# Substitutions in a nanobody against a STAS/SEC14 domain-containing protein

The target is a bacterial STAS/SEC14 domain-containing protein.

Target sequence: MNTIKIKVSPLDLLQAIQQLSQPELDQFIETFLQFKAQKIAPNLSKQESELLLKINQDLPLELQHQYQILIEKRHQETLTESEYEQLLELTEQVEKYQAQRMEYLTQLAQIRQVSLTTLITQMGVKSINND

Starting nanobody, numbered sequentially along the chain: QVQLVESGGGLVQPRGSLRLSCAASGFTFSSYGMSWYRQAPGKEREMVSTIGSRRGATNYSDSVKGRFTISRDNAKNTVYLHMNSLKPEDTAVYYCNALNYGDSPWGQGTQVTVSS

Co-folded model of the target and the binder:
Amino acid sequence: MNTIKIKVSPLDLLQAIQQLSQPELDQFIETFLQFKAQKIAPNLSKQESELLLKINQDLPLELQHQYQILIEKRHQETLTESEYEQLLELTEQVEKYQAQRMEYLTQLAQIRQVSLTTLITQMGVKSINND
Amino acid sequence: QVQLVESGGGLVQPRGSLRLSCAASGFTFSSYGMSWYRQAPGKEREMVSTIGSRRGATNYSDSVKGRFTISRDNAKNTVYLHMNSLKPEDTAVYYCNALNYGDSPWGQGTQVTVSS
């Protein structure tokens, strides 16, 4: 099979992707995520690369900022009743994110046959201080 | 120093029950979610269950859902795992840990053995 190499800008690619139907777009996104994972870590299996992407996903910046502001207000004892309720909701979301990341880390530790503690150190996983 | 001390393990027959406890010290226990992990022979640790710090929202792995119940008592700085309908597959050393507390150390764990 012969191929032709064509230079295409990122904007041209985006425009083409916008023409996809919903099922086609879903399939493209899955394939693209697999490609990106292998490009970032070409010597890793597809499964390991996907876990690394999930582990490295951060909380949305807006959620992180709001959480930090409310934690500081708690330390200063300046929370309103409404802000206290917001902190409860945000804490639940942050803890769910933390639990999900830990589940992915345990899966990766099993695949790599290393201890969870070793993997956490290798990846530089940061903690959040709630005190 | 953060310390986590697991207890309550033992030998139990299939379909039996156990209650594990984890006594925590060295940090503000009520400010952190808690989790239970287990490590079966020849395997790495897997997460079993989590419980939130404030409203106590719980989550369970599919393998224990409906059989295990996590709970906490903030006045005693203790998290529990109530295990029912135990299976030989549940044989493991069980560990607790705090969600996202820095370099929280692991305790020695508590052995649960379900006879076949």

All structures and binding effects described here are computed, and none has been measured.

1. R55K — predicted call: worse than the starting design, which serves as the reference. In the binder's CDR2, Arg55 forms salt bridges with the target's Glu85 and Glu89. Lysine keeps the positive charge but pairs with target Glu92 instead. Charge alone therefore seems insufficient, and arginine's broad guanidinium group may be better suited to this acidic stretch of helix. Arg55 stays.

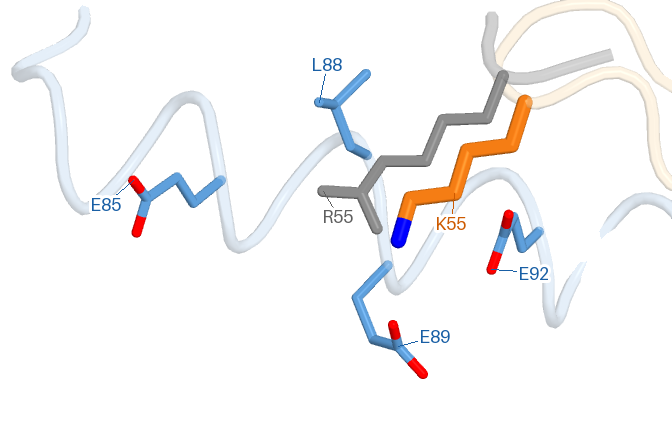
R55K is shown with the old side chain in gray, the new one in orange, and target Glu85, Leu88, Glu89 and Glu92 in blue. Throughout, dashed lines are the polar contacts of just the one model drawn; the text follows the consensus of the predictions, so the two can differ.

2. Once S31R is made, the binder is predicted to grip the target more tightly than the reference does. This CDR1 position keeps its backbone hydrogen bond to target Asn130, and the longer side chain now lies against target Arg74. Both arginines are positive, but their flat guanidinium groups can stack. Meanwhile, binder Arg54 leaves its own close approach to Arg74, forms salt bridges with target Glu85 and Glu89, and contacts Glu92. Either change could contribute to the gain. This mutant becomes the reference.

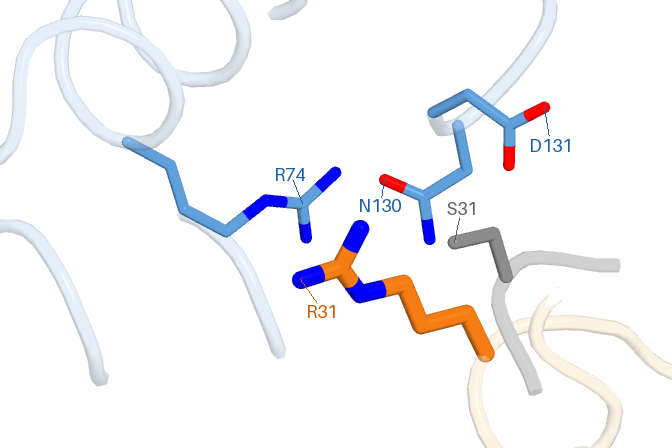
S31R is shown beside target Arg74, Asn130 and Asp131.

3. As far as binding the target goes, G102T is predicted to be neutral. Gly102, in the binder's CDR3, hydrogen-bonds through its backbone to target Ser127. Threonine keeps that bond, adds others to the same serine, and rests against target Met102 and Val125. Neighboring binder residues gain hydrogen bonds too. These additions bring no clear benefit, possibly because polar groups must give up bonds to water to make them. The reference keeps Gly102.

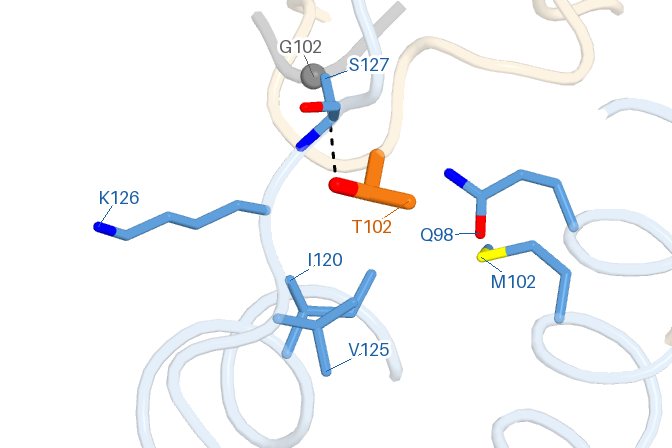
G102T is shown with target Met102, Val125 and Ser127, with the old binder laid onto the new pose.

4. Y101W — computed call: no real difference. The binder's Tyr101, also in CDR3, only grazes target Ser127 and Asp131, and tryptophan merely brushes Ser127. The backbone hydrogen bond from binder Gly102 to that serine disappears without evident cost. A larger ring presumably offers little when it has so little surface to lie against. The substitution is not kept.

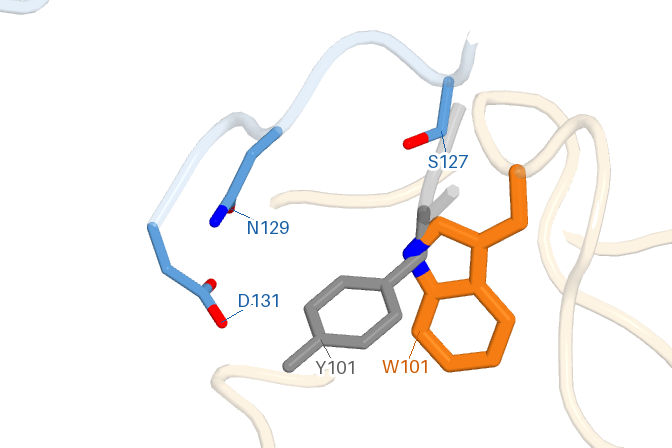
Y101W is shown near target Ser127, Asn129 and Asp131.

5. With S53K in place, the binder is expected to hold the target far more loosely than the reference does. Ser53, in the binder's CDR2, hydrogen-bonds to target Glu95 through both its backbone and its hydroxyl. A lysine might look attractive beside a glutamate, but it probably cannot reproduce this compact arrangement. The mutant has no reliable modelled position on the target, so this explanation rests on the old contacts alone. Ser53 stays.

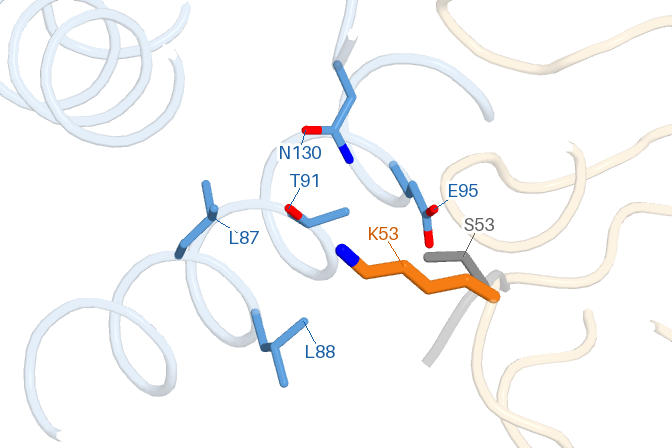
The S53K mutant is laid onto the reference pose beside target Leu88, Thr91 and Glu95.

6. For predicted binding, G33P is strongly detrimental. Gly33, in the binder's CDR1, makes another backbone hydrogen bond to target Glu95. Proline has no amide hydrogen to donate, and its ring restricts the backbone, so it could disrupt both the bond and the loop's shape. No trustworthy complex emerges to distinguish these possibilities, and the reference is unchanged.

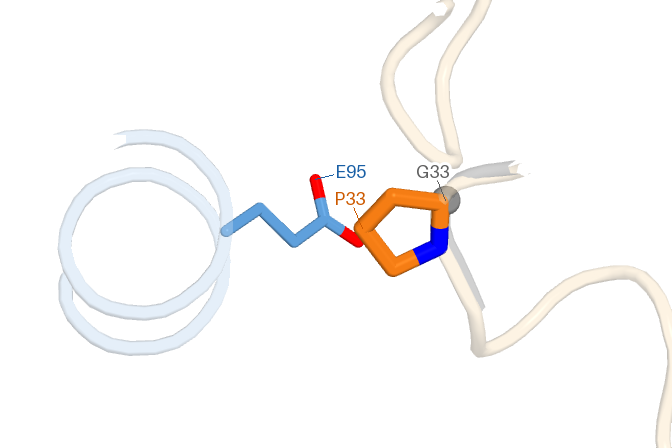
The G33P mutant is laid onto the reference pose next to target Glu95.

7. R31K — predicted call: far worse. Lysine at binder position 31 preserves the backbone hydrogen bond to target Asn130 but loses the contact with target Arg74. Escaping a nearby like charge evidently does not compensate. Both serine and lysine lack this contact and both fare worse than arginine, which suggests that the guanidinium group's shape matters more than positive charge as such. Arg31 stays.

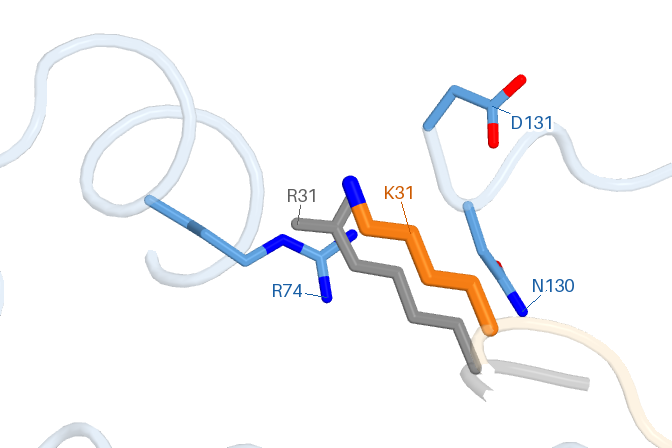
R31K is shown with target Arg74, Asn130 and Asp131.

8. Once Y101F is made, the modelled grip is about as tight as that of the reference. Without the hydroxyl, the binder's ring still makes only glancing contact with target Ser127. Elsewhere, binder Thr28 and Arg31 gain hydrogen bonds to target Asp131, and binder Asn100 gains a backbone bond to target Ile128, with no net benefit. Tyrosine, tryptophan and phenylalanine thus appear interchangeable here. The reference is unchanged.

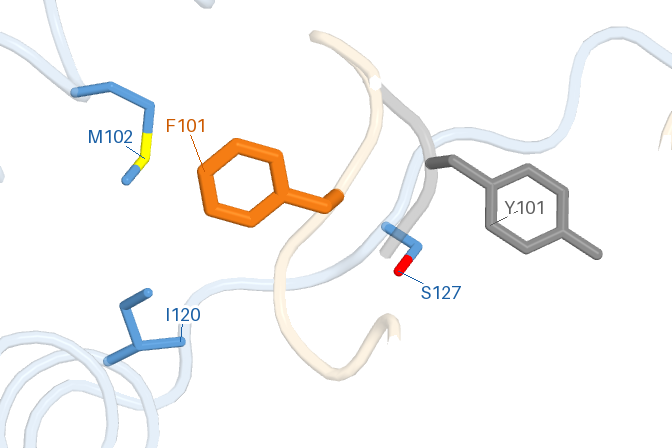
Y101F is shown with target Met102, Ile120 and Ser127, with the old binder laid onto the new pose.

9. In terms of computed binding, G102F is neutral. Phenylalanine retains glycine's backbone hydrogen bond to target Ser127 and settles against target Gln98, Met102, Ile120, Val125 and Lys126. Binder Thr28 and Arg31 also gain contacts with target Asp131. Covering a partly hydrophobic patch often helps, and the contacts do not explain why it makes no difference here. As with threonine, there is room for the side chain, but it is not carried forward.

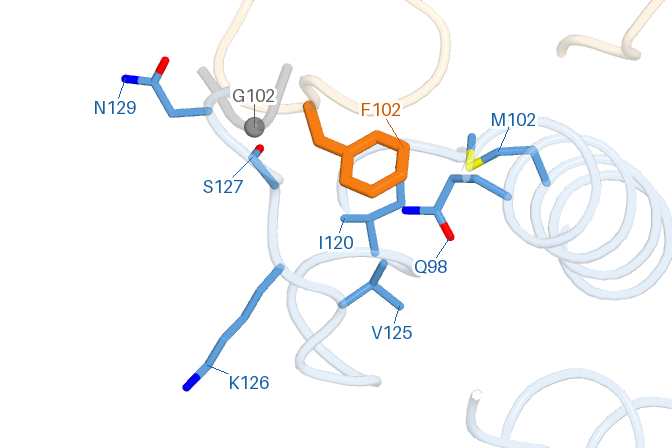
G102F is shown among target Gln98, Met102, Ile120, Val125, Lys126 and Ser127.

10. R55Y — modelled call: worse. In the current reference, binder Arg55 forms salt bridges with target Glu89 and Glu92 and lies against the latter. Tyrosine still touches Glu92 but cannot form salt bridges, and binder Arg54 loses its own contact with that glutamate. Taken with R55K, this suggests that the site favors arginine's combination of charge and hydrogen-bonding geometry. Arg55 is retained.

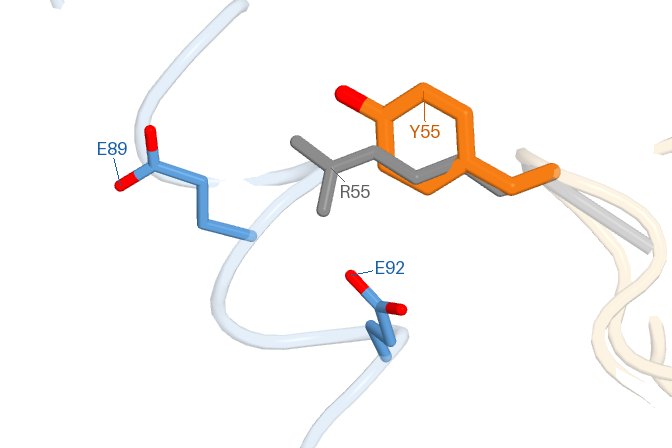
R55Y is shown beside target Glu89 and Glu92.

11. After G33R, the binder is predicted to grip the target far more loosely than the reference does. The mutant cannot be placed on the target with confidence. Unlike proline, arginine could in principle keep glycine's backbone hydrogen bond to target Glu95, and its charge is complementary. That both substitutions fare so badly suggests a need for glycine's small size or backbone freedom. Gly33 stays in the binder.

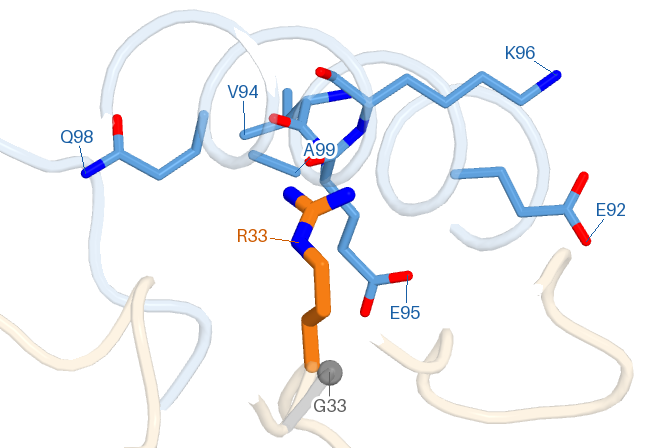
The G33R mutant is laid onto the reference pose near target Glu92, Glu95, Gln98 and Ala99.

12. As far as binding goes, L99F is computed to be strongly detrimental. Leu99, in the binder's CDR3, sits against target Ala99, and phenylalanine does the same. Elsewhere, binder Met47 loses contact with target Met102, while binder Thr28 gains a hydrogen bond to target Asp131. The rigid ring may disturb the fit against the helix, although these modest changes do not account for so large a loss. Leucine is retained.

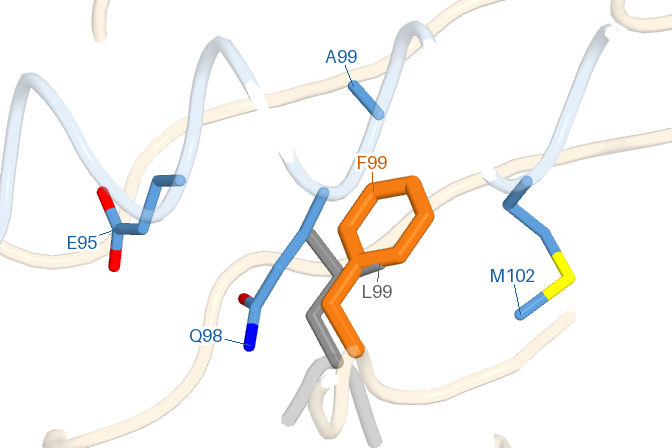
L99F is shown with target Glu95, Gln98, Ala99 and Met102.

13. N100D — predicted call: far worse. Asn100, in the binder's CDR3, rests against target Gln98 and hydrogen-bonds to the backbone of target Ile128. Aspartate has nearly the same shape, but it lacks the side-chain hydrogen-bond donor and would bring a negative charge near target Glu95. Either effect could be responsible, though the mutant yields no dependable complex to inspect. Asn100 stays.

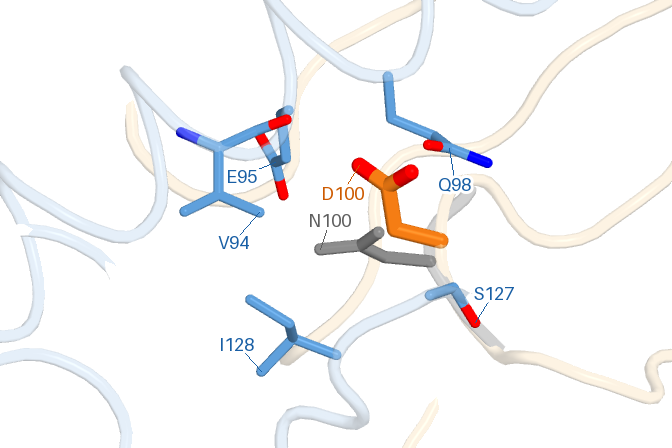
The N100D mutant is laid onto the reference pose beside target Glu95, Gln98 and Ile128.

14. Once G52Y is made, the binder is expected to hold the target more tightly than the reference does. Gly52, in the binder's CDR2, scarcely reaches target Glu95, whereas tyrosine lies across target Glu95, Lys96 and Ala99. The ring probably fills vacant space over the small alanine and the aliphatic parts of the charged side chains. Binder Arg54 and Arg55 give up their packing against target Glu92, apparently an affordable loss. This mutant, carrying S31R and G52Y, becomes the reference.

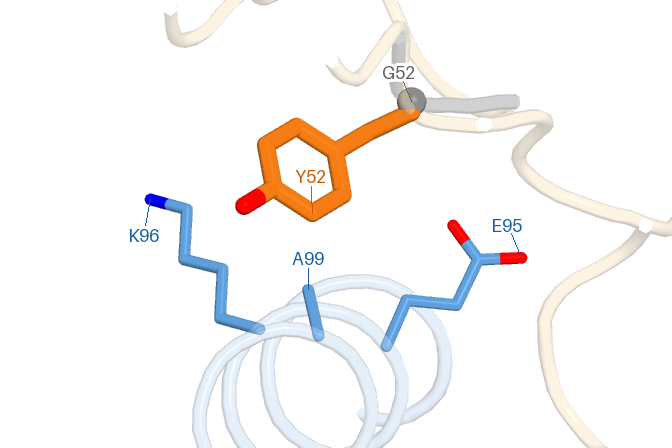
G52Y is shown beside target Glu95, Lys96 and Ala99.

15. For modelled binding, Y32L is neutral. Tyr32, in the binder's CDR1, contacts target Asn130 and Asp131 and hydrogen-bonds to the latter. Leucine keeps only the Asn130 contact, while binder Thr28 gains a backbone hydrogen bond to Asp131. The target's terminal loop may be adaptable enough to exchange one partner for another. The reference keeps Tyr32.

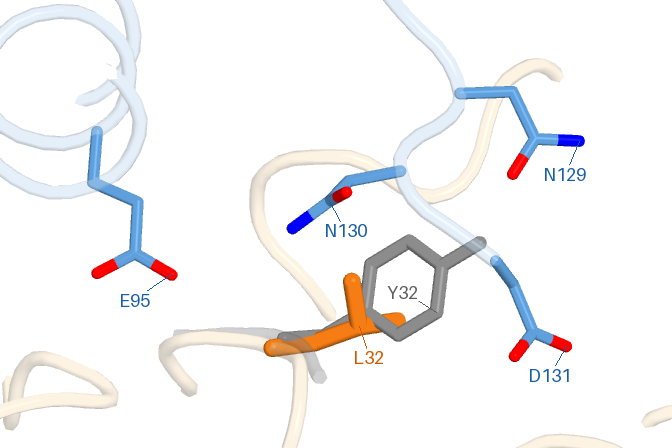
Y32L is shown with target Glu95, Asn129, Asn130 and Asp131.

16. L99R — computed call: far worse. Binder Leu99 now fits against both Glu95 and Ala99 of the target. Arginine might be expected to pair with the glutamate, yet no convincing bound arrangement is found. Since phenylalanine also fares badly, the likely explanation is a snug site that accepts leucine but neither a bulky ring nor a long, charged chain. The reference is unchanged.

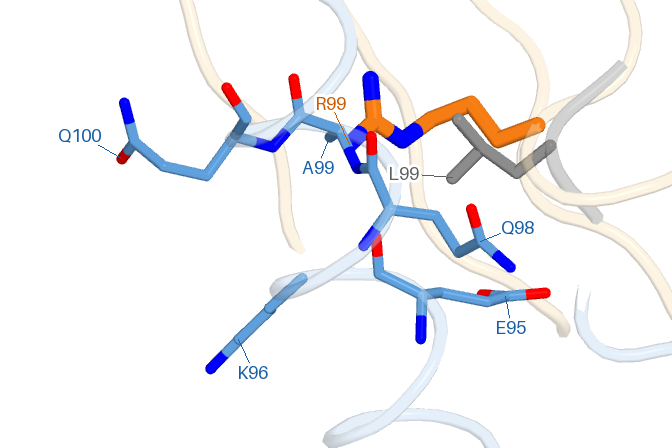
The L99R mutant is laid onto the reference pose near target Glu95, Lys96, Gln98 and Ala99.

17. With Y101K made, the predicted grip is tighter than that of the reference. By this stage, binder Tyr101 touches target Met102 and makes a backbone hydrogen bond to target Ser127. Lysine exchanges these for a salt bridge with target Asp131, which none of the aromatic residues can form. Binder Asn100 and Gly102 also gain hydrogen bonds to target Ile128 and Asn129, respectively, while binder Tyr37 loses contact with target Met102. The charge pair plausibly helps align CDR3 with the target's tail. The substitution is kept.

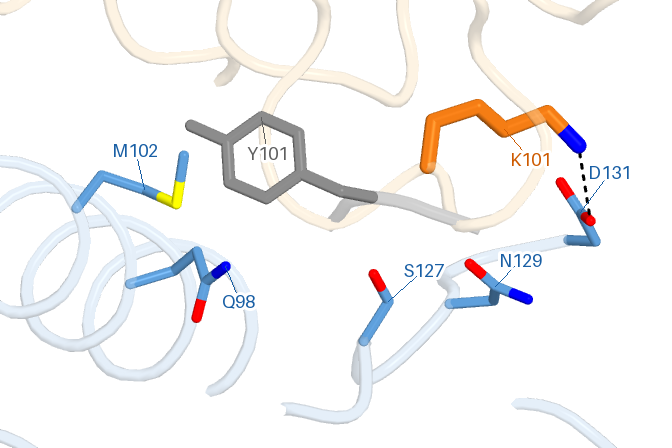
Y101K is shown with target Met102, Ser127, Asn129 and Asp131.

The best design overall carries S31R, G52Y and Y101K. It is predicted to bind far better than the starting nanobody, and its interface is modelled with confidence.

Final sequence: QVQLVESGGGLVQPRGSLRLSCAASGFTFSRYGMSWYRQAPGKEREMVSTIYSRRGATNYSDSVKGRFTISRDNAKNTVYLHMNSLKPEDTAVYYCNALNKGDSPWGQGTQVTVSS

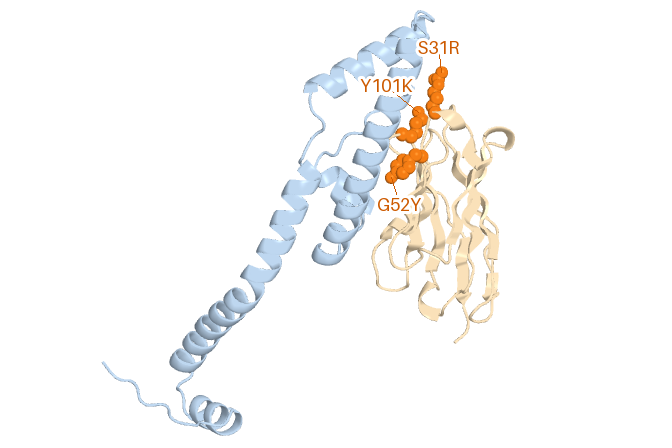
The whole final complex is shown with the target in pale blue, the binder in pale orange, and the side chains introduced by S31R, G52Y and Y101K as orange spheres.

The predictions favor a binder that fits closely around the target's helix at Glu95, Gln98 and Ala99. Binder Gly33 and Ser53 hydrogen-bond to that glutamate and are best left small. Binder position 99 favors leucine's moderate hydrophobic bulk, and position 100 favors a neutral amide that can bond to the backbone of target Ile128. Added size pays at binder position 52, where tyrosine covers the helix surface.

Around this core, the predictions favor particular positive side chains on the binder: arginine at 55 facing the target's glutamates, arginine at 31 against target Arg74, and lysine at 101 paired with target Asp131. Binder Arg54 and the framework residues Tyr37, Glu44, Met47 and Trp106 also contact the target, but their preferences are untested.

The predictions argue against proline or arginine at binder position 33, larger side chains at 53 or 99, a negative charge at 100, and treating lysine as equivalent to arginine at 31 or 55. Binder positions 32 and 102 tolerate the substitutions tried without rewarding them, so additional contacts alone are no assurance of tighter predicted binding.